Researcher: The target is a Halobacterial output domain-containing protein, possibly just one domain of it: MSDGPGRSRDATPISVALPEAVAAAKGVDVLSLPPLSTEVDLEALDDLVESSGDELRISFDIRGLRIEVAGDGSVRVE

The starting nanobody, numbered sequentially along its chain, is: QVQLQESGGGLVQAGGSLRLSCAASGSISSITPMGWYRQAPGKQREFVAISLGLVIVYAGSVKGRFTISRDNAKNTVYLQMNSLEPEDTAVYYCNVRLGGRKYWGQGTQVTVSA

Here is the predicted structure of the unmutated complex.
């Protein structure tokens, strides 16, 4: 069921879900992460996902992690 | 305010290549999102590729064929389009997001003939 990101796919913005996923993958508290906003415009990422259809599938690398984001907003770290 | 000027569109045969450019005026940073969307006749505008700072994202339909790059000294984003297919025919729009606003170019036509 929630085998990837560990949260619902319906309401959490990517700007919130991504830092949490990165922190979890690194085994640290999200508040101790250096801000991702210095490397990526998180509001633009939110907008891309929100304005795209459910068929959107994107992947990218950040902080040494591969991230997958689906059109429903789900975030998965590999 | 940001003003955008696209160039590089045209007619090309299937399998061919084109390189689009979009120069942005105004104060933008190396992490200001710059990218490309496209709109084919009778379809909604769709995402193609975007540079979100150090993160680069592609739509699945163009991954491996298109490459986005940017020259921050010139505030310019490029889209190298290889292995073009007739389904890539569209007006291509440059997009910049700054200060919570989206800025769009006027578009450049790309036509891929069979």
């Amino acid at each position: 069921m929630s085998d990837g990101p560990g949260r619902s796919r319906d309401a959490t913005p990517i700007s919130v879900a991504l830092p949490e996923a990165v922190a979890a993958a690194k085994g640290v508290d999200v508040l101790s992460l250096p801000p991702l906003s210095t490397e990526v415009d998180l509001e633009a990422l939110d907008d891309l996902v929100e304005s795209s259809g459910d068929e959107l599938r994107i992947s990218f690398d950040i902080r040494g992690l591969r991230i997958e984001v689906a059109g429903d907003g789900s975030v998965r770290v590999e | 305010q940001v003003q955008l000027q696209e160039s590089g569109g045209g007619l090309v045969q299937a399998g061919g290549s084109l390189r689009l450019s979009c120069a942005a005026s105004g104060s933008i940073s190396s992490i200001t999102p710059m990218g490309w969307y496209r709109q084919a006749p009778g379809k909604q505008r769709e995402f193609v590729a975007i540079s979100l700072g150090l993160v680069i994202v592609y739509a699945g339909s163009v991954k491996g064929r298109f490459t986005i790059s940017r020259d921050n000294a010139k505030n310019t984003v490029y889209l190298q389009m290889n292995s073009l297919e007739p389904e890539d025919t569209a007006v291509y729009y440059c997009n910049v997001r700054l200060g919570g606003r989206k800025y769009w170019g006027q578009g450049t036509q790309v036509t891929v003939s069979a």

Modeller: All structures and binding outcomes here are computed predictions, not measurements.

Researcher: In CDR1, the binder's P33 rests against target D41. Does P33W hurt binding?

Modeller: Yes, it is predicted to, so the starting design remains the parent sequence. The variant has no reliable pose. Tryptophan may be too bulky here, or the loop may need proline's rigidity.

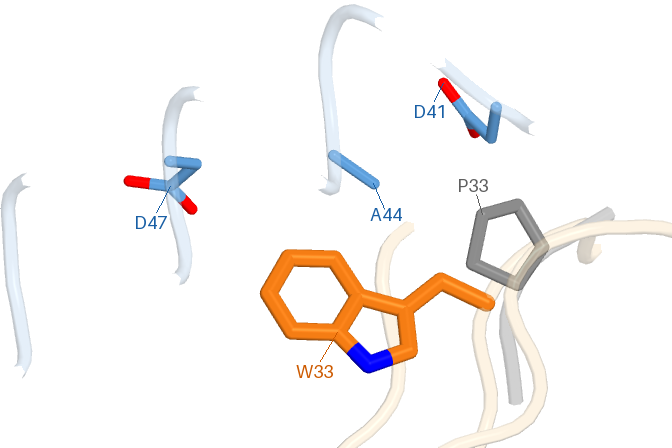
P33W near target D41, A44 and D47, with the old side chain gray, the new one orange and target residues blue. Dashes in these pictures mark polar contacts in a single prediction; the text follows the consensus of the predictions, so the two can differ.

Researcher: V55 in CDR2 touches target V40, F60 and I62, while R97 in CDR3 lies against target A44 and forms a salt bridge with D47. Is V55Q with R97K worth synthesizing for tighter binding?

Modeller: No, the prediction is weaker binding, with an uncertain pose. Glutamine's polar amide may suit that hydrophobic patch poorly, and lysine keeps the charge but not arginine's shape. Either could be responsible.

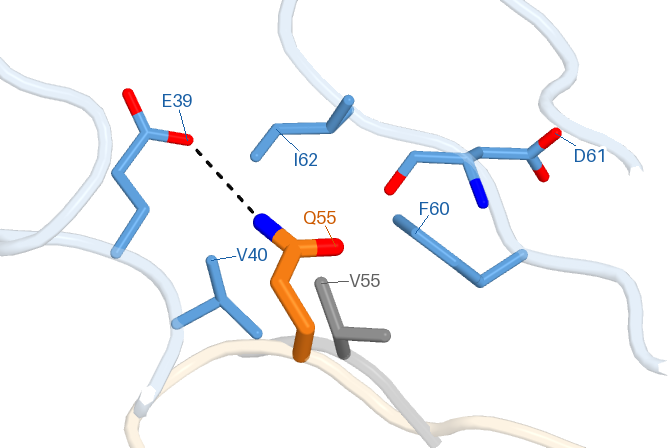
V55Q beside target E39, V40, F60, D61 and I62.

Researcher: K102 in CDR3 also pairs with target D47. Would K102Y, together with V55F at that hydrophobic patch, be a step backward?

Modeller: No, in the prediction it is more like standing still, and the parent sequence stays. The binder shifts: F55 meets target V40, L45, I58 and F60, and Y102 hydrogen-bonds to D47. Binder I31 and V57 gain contacts, but L52 loses packing and L54 loses its backbone hydrogen bond to target E39. Gains and losses seem to cancel.

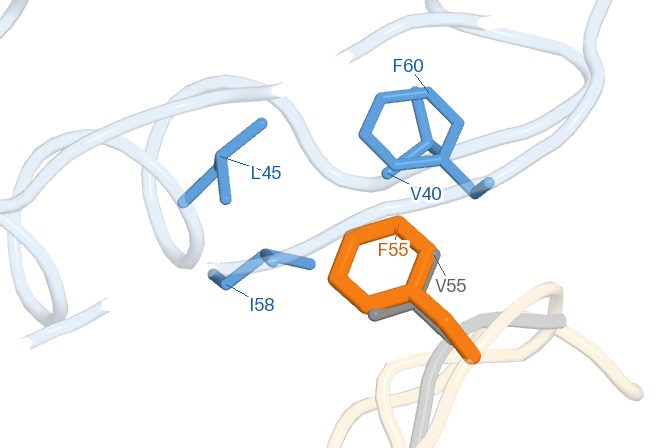
V55F among target V40, L45, I58 and F60, with the old binder laid onto the new pose.

Researcher: L52 in CDR2 sits against target V40 and L45. What happens to binding with L52I?

Modeller: It is expected to go down, and no dependable pose emerges. Isoleucine is just as hydrophobic but branches closer to the backbone, so shape probably matters here.

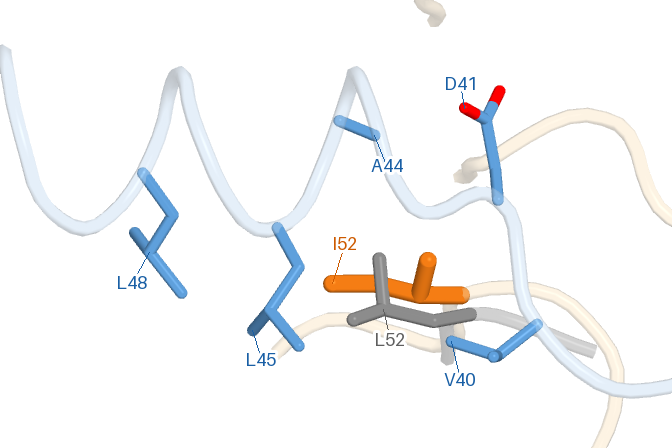
L52I near target V40, D41, A44, L45 and L48.

Researcher: Does combining P33L and R97S hurt? The proline touches target D41, and the arginine touches A44 and D47.

Modeller: Yes, predicted binding falls sharply, leaving the pose unresolved. Serine cannot form the salt bridge and leucine frees the loop's backbone, but this step cannot separate their effects.

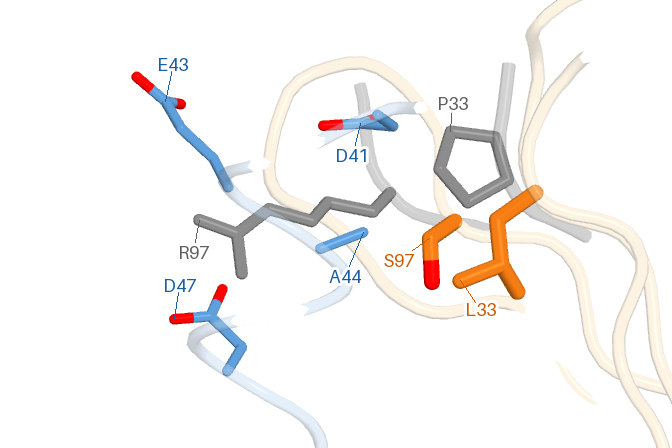
R97S and P33L with target D41, E43, A44 and D47.

Researcher: Is V55P worth making, given valine's contacts with target V40, F60 and I62?

Modeller: No, it is modelled as binding worse, without a trustworthy pose. Proline removes a backbone NH and restricts the chain, which may distort CDR2.

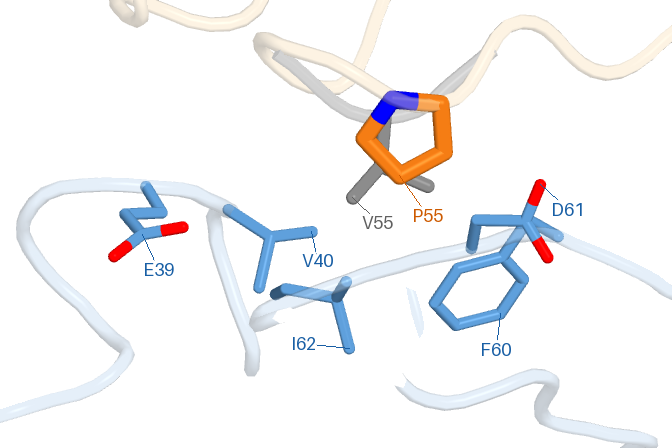
V55P beside target E39, V40, F60, D61 and I62.

Researcher: Would L52K, replacing the leucine against target V40 and L45, be a step backward?

Modeller: Yes, predicted binding worsens greatly, and the binder cannot be placed with confidence. Burying a charge against hydrophobic side chains is probably costly.

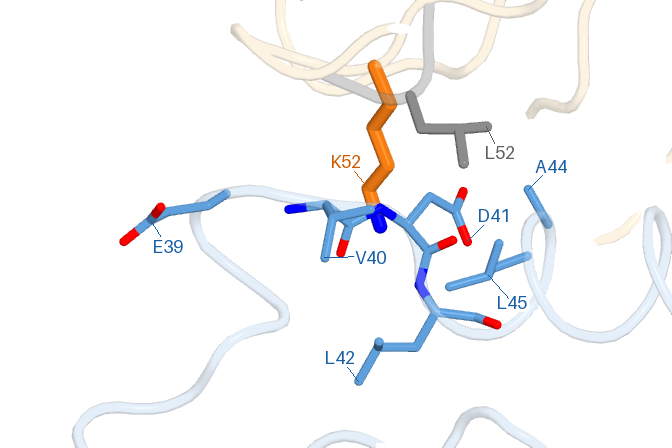
L52K near target E39, V40, D41, L42, A44 and L45, with the variant laid onto the earlier design's pose.

Researcher: I31 in CDR1 has no consistent target contact, and I56 in CDR2 only grazes target S59 and F60. What happens with I31V plus I56L?

Modeller: Predicted binding goes up, and this becomes the parent sequence. Neither position changes its contacts, though binder L52 now also reaches target A44. The loops may settle differently, but the contacts don't really explain the gain or show which substitution matters.

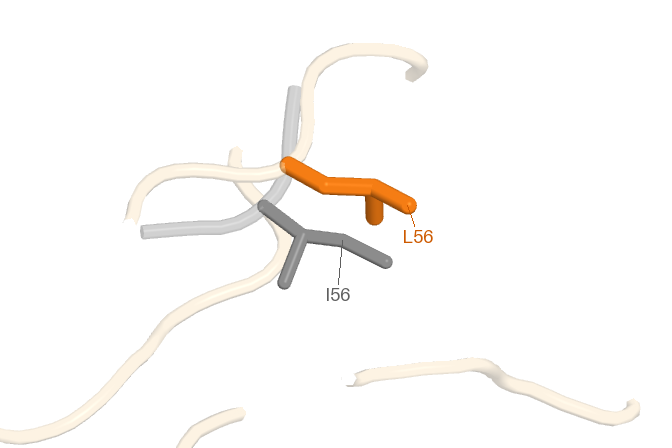
I56L, with no target residue close enough to be drawn.

Researcher: V55 still touches target V40, F60 and I62. Does V55Y hurt?

Modeller: Yes, severely in the prediction, and no convincing pose forms. The ring may be hard to accommodate. Phenylalanine was tolerated, but it lacks the hydroxyl and came with another substitution and a shifted pose.

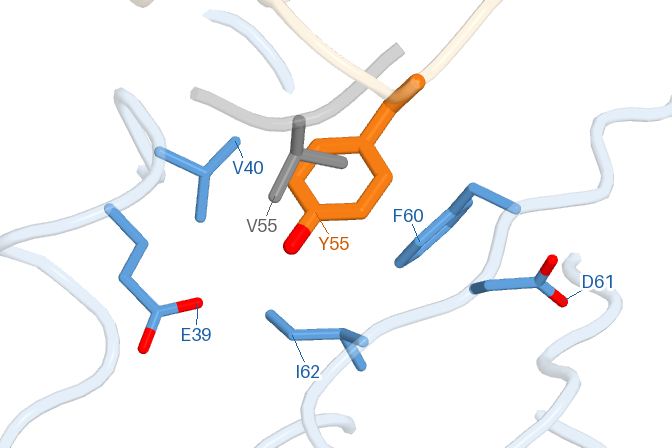
V55Y beside target E39, V40, F60, D61 and I62.

Researcher: Is V55L, against those same target residues, worth synthesizing?

Modeller: No, it is expected to bind far worse. Leucine keeps valine's partners, but binder F47 loses contact with target L56, and binder L52 with target V40. The longer side chain may push its neighbours out of place.

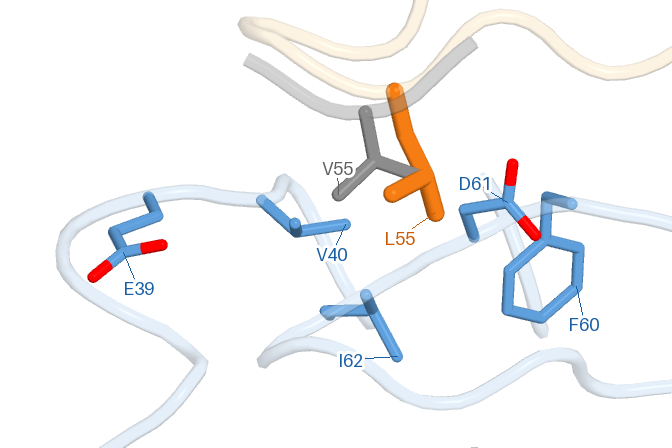
V55L beside target E39, V40, F60, D61 and I62.

Researcher: Would V55T be a step backward at that V40, F60 and I62 patch?

Modeller: No, it is a predicted step forward and joins the parent sequence. T55 gives up target I62 but keeps V40 and F60, and it hydrogen-bonds to the backbone of E39 through both its own backbone and its side chain. Threonine seems to suit the patch's edge by adding a hydroxyl to a valine-like shape.

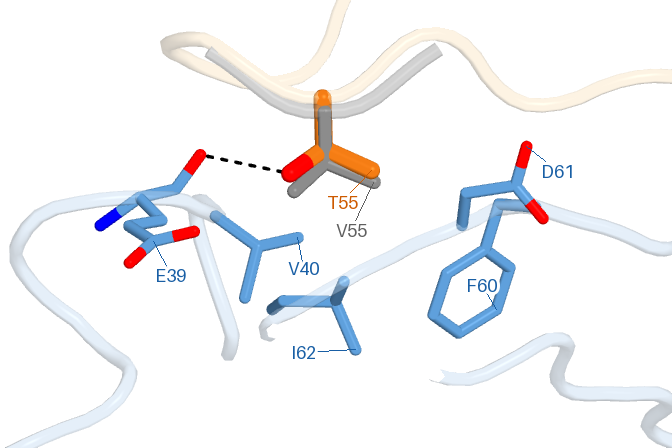
V55T beside target E39, V40, F60, D61 and I62.

Researcher: L52 now contacts target V40, A44 and L45, and T55 holds E39, V40 and F60. What happens with L52F plus T55R?

Modeller: Computed binding drops steeply, with no reliable pose. Both replacements are larger, and arginine trades the hydroxyl for a charge beside hydrophobic residues. Either might disrupt the fit.

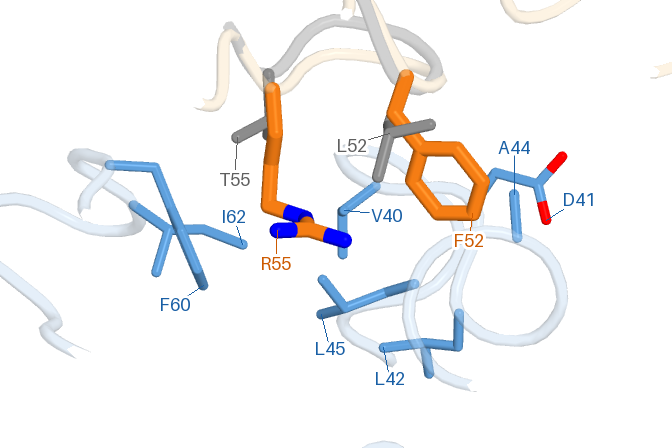
L52F and T55R with target V40, D41, L42, A44, L45, F60 and I62, the variant laid onto the earlier design's pose.

Researcher: Y58 in CDR2 makes a backbone hydrogen bond with target S59. Does Y58S hurt?

Modeller: Yes, predicted binding weakens, so tyrosine stays. The backbone bond survives, and binder K63 even gains a salt bridge with target E68, so the contacts don't account for the loss. Perhaps the ring supports the binder's own structure.

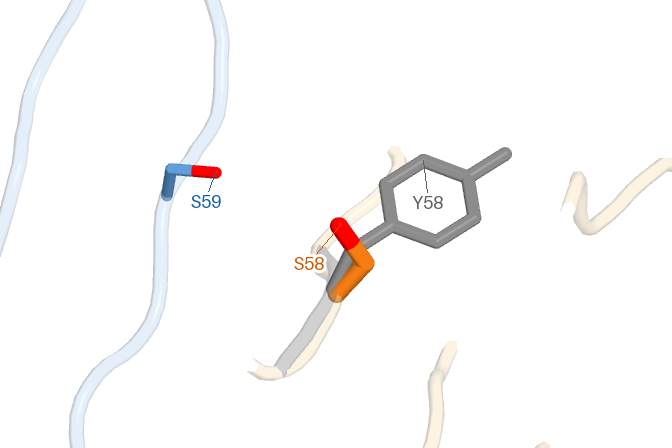
Y58S with target S59.

Researcher: G53 in CDR2 only brushes target E39 and D41. Is G53L worth making?

Modeller: Yes, it is predicted to bind better and is carried into the parent sequence. L53 lies against target T38, E39 and V40, probably covering surface that glycine left open. That seems to outweigh binder R97 losing its packing on target A44 and D47, although its salt bridge remains.

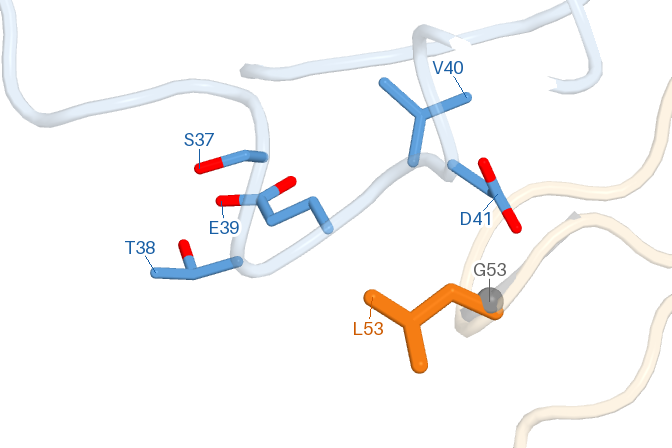
G53L near target S37, T38, E39, V40 and D41.

Researcher: T55 bonds to target E39 and touches V40 and F60, while A59 in CDR2 makes only glancing contact with target R57 and I58. Would T55H with A59Y be a step backward?

Modeller: Yes, a large one in the prediction, and the pose becomes uncertain. Histidine removes the threonine hydroxyl, and tyrosine may crowd the target's strand. Neither can be singled out.

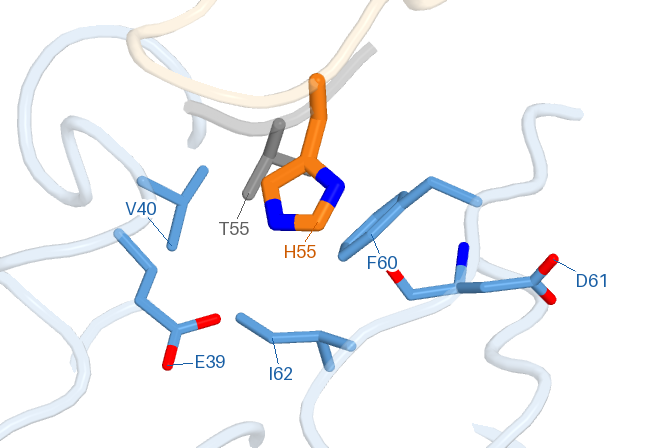
T55H beside target E39, V40, F60, D61 and I62.

Researcher: In the current parent sequence, P33 rests on target A44. What happens with P33H?

Modeller: Binding is expected to fall a long way, although H33 hydrogen-bonds to target D41 and touches D41 and A44. Those contacts don't explain the drop. As with the other replacements here, proline's compactness or rigidity may be missed.

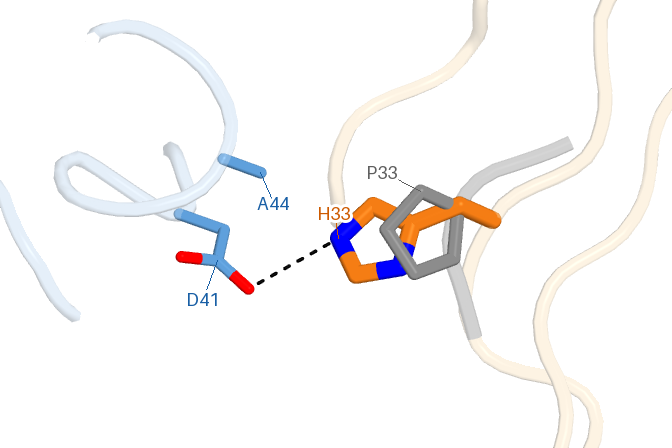
P33H with target D41 and A44.

Researcher: Which design comes out best overall?

Modeller: The one carrying I31V, G53L, V55T and I56L, which has a confidently modelled interface and is predicted to bind far better than the start: QVQLQESGGGLVQAGGSLRLSCAASGSISSVTPMGWYRQAPGKQREFVAISLLLTLVYAGSVKGRFTISRDNAKNTVYLQMNSLEPEDTAVYYCNVRLGGRKYWGQGTQVTVSA

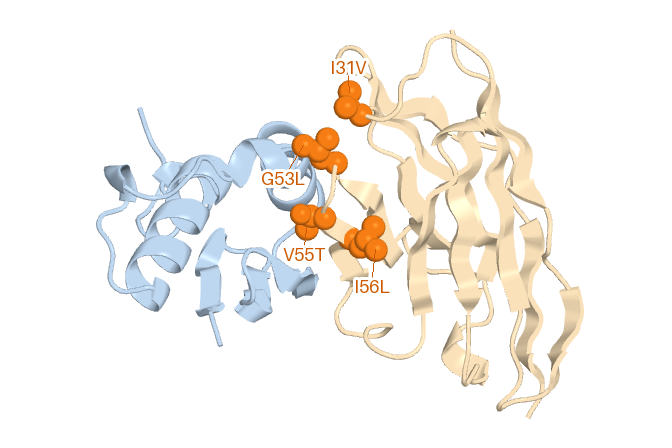
The final complex, with the target pale blue, the binder pale orange and the side chains that differ from the start as orange spheres.

Researcher: What does this target want from a binder?

Modeller: The predictions favor a closely fitted, largely hydrophobic CDR2. That means leucine at 52 against target V40, A44 and L45, leucine at 53 over T38, E39 and V40, and a small threonine at 55 that bonds to the E39 backbone while touching V40 and F60. Binder F47 and V57 extend the packing across target L48, L56, I58 and F60.

Backbone hydrogen bonds from binder L54, Y58 and G60 reach target E39, S59 and R57, respectively. The positively charged R97 and K102 pair with target D47, though neither was changed alone.

The predictions also favor keeping the binder's P33 and Y58, and avoiding charge or altered branching at 52 and leucine, tyrosine or proline at 55. An added hydrogen bond or salt bridge does not by itself mean better predicted binding.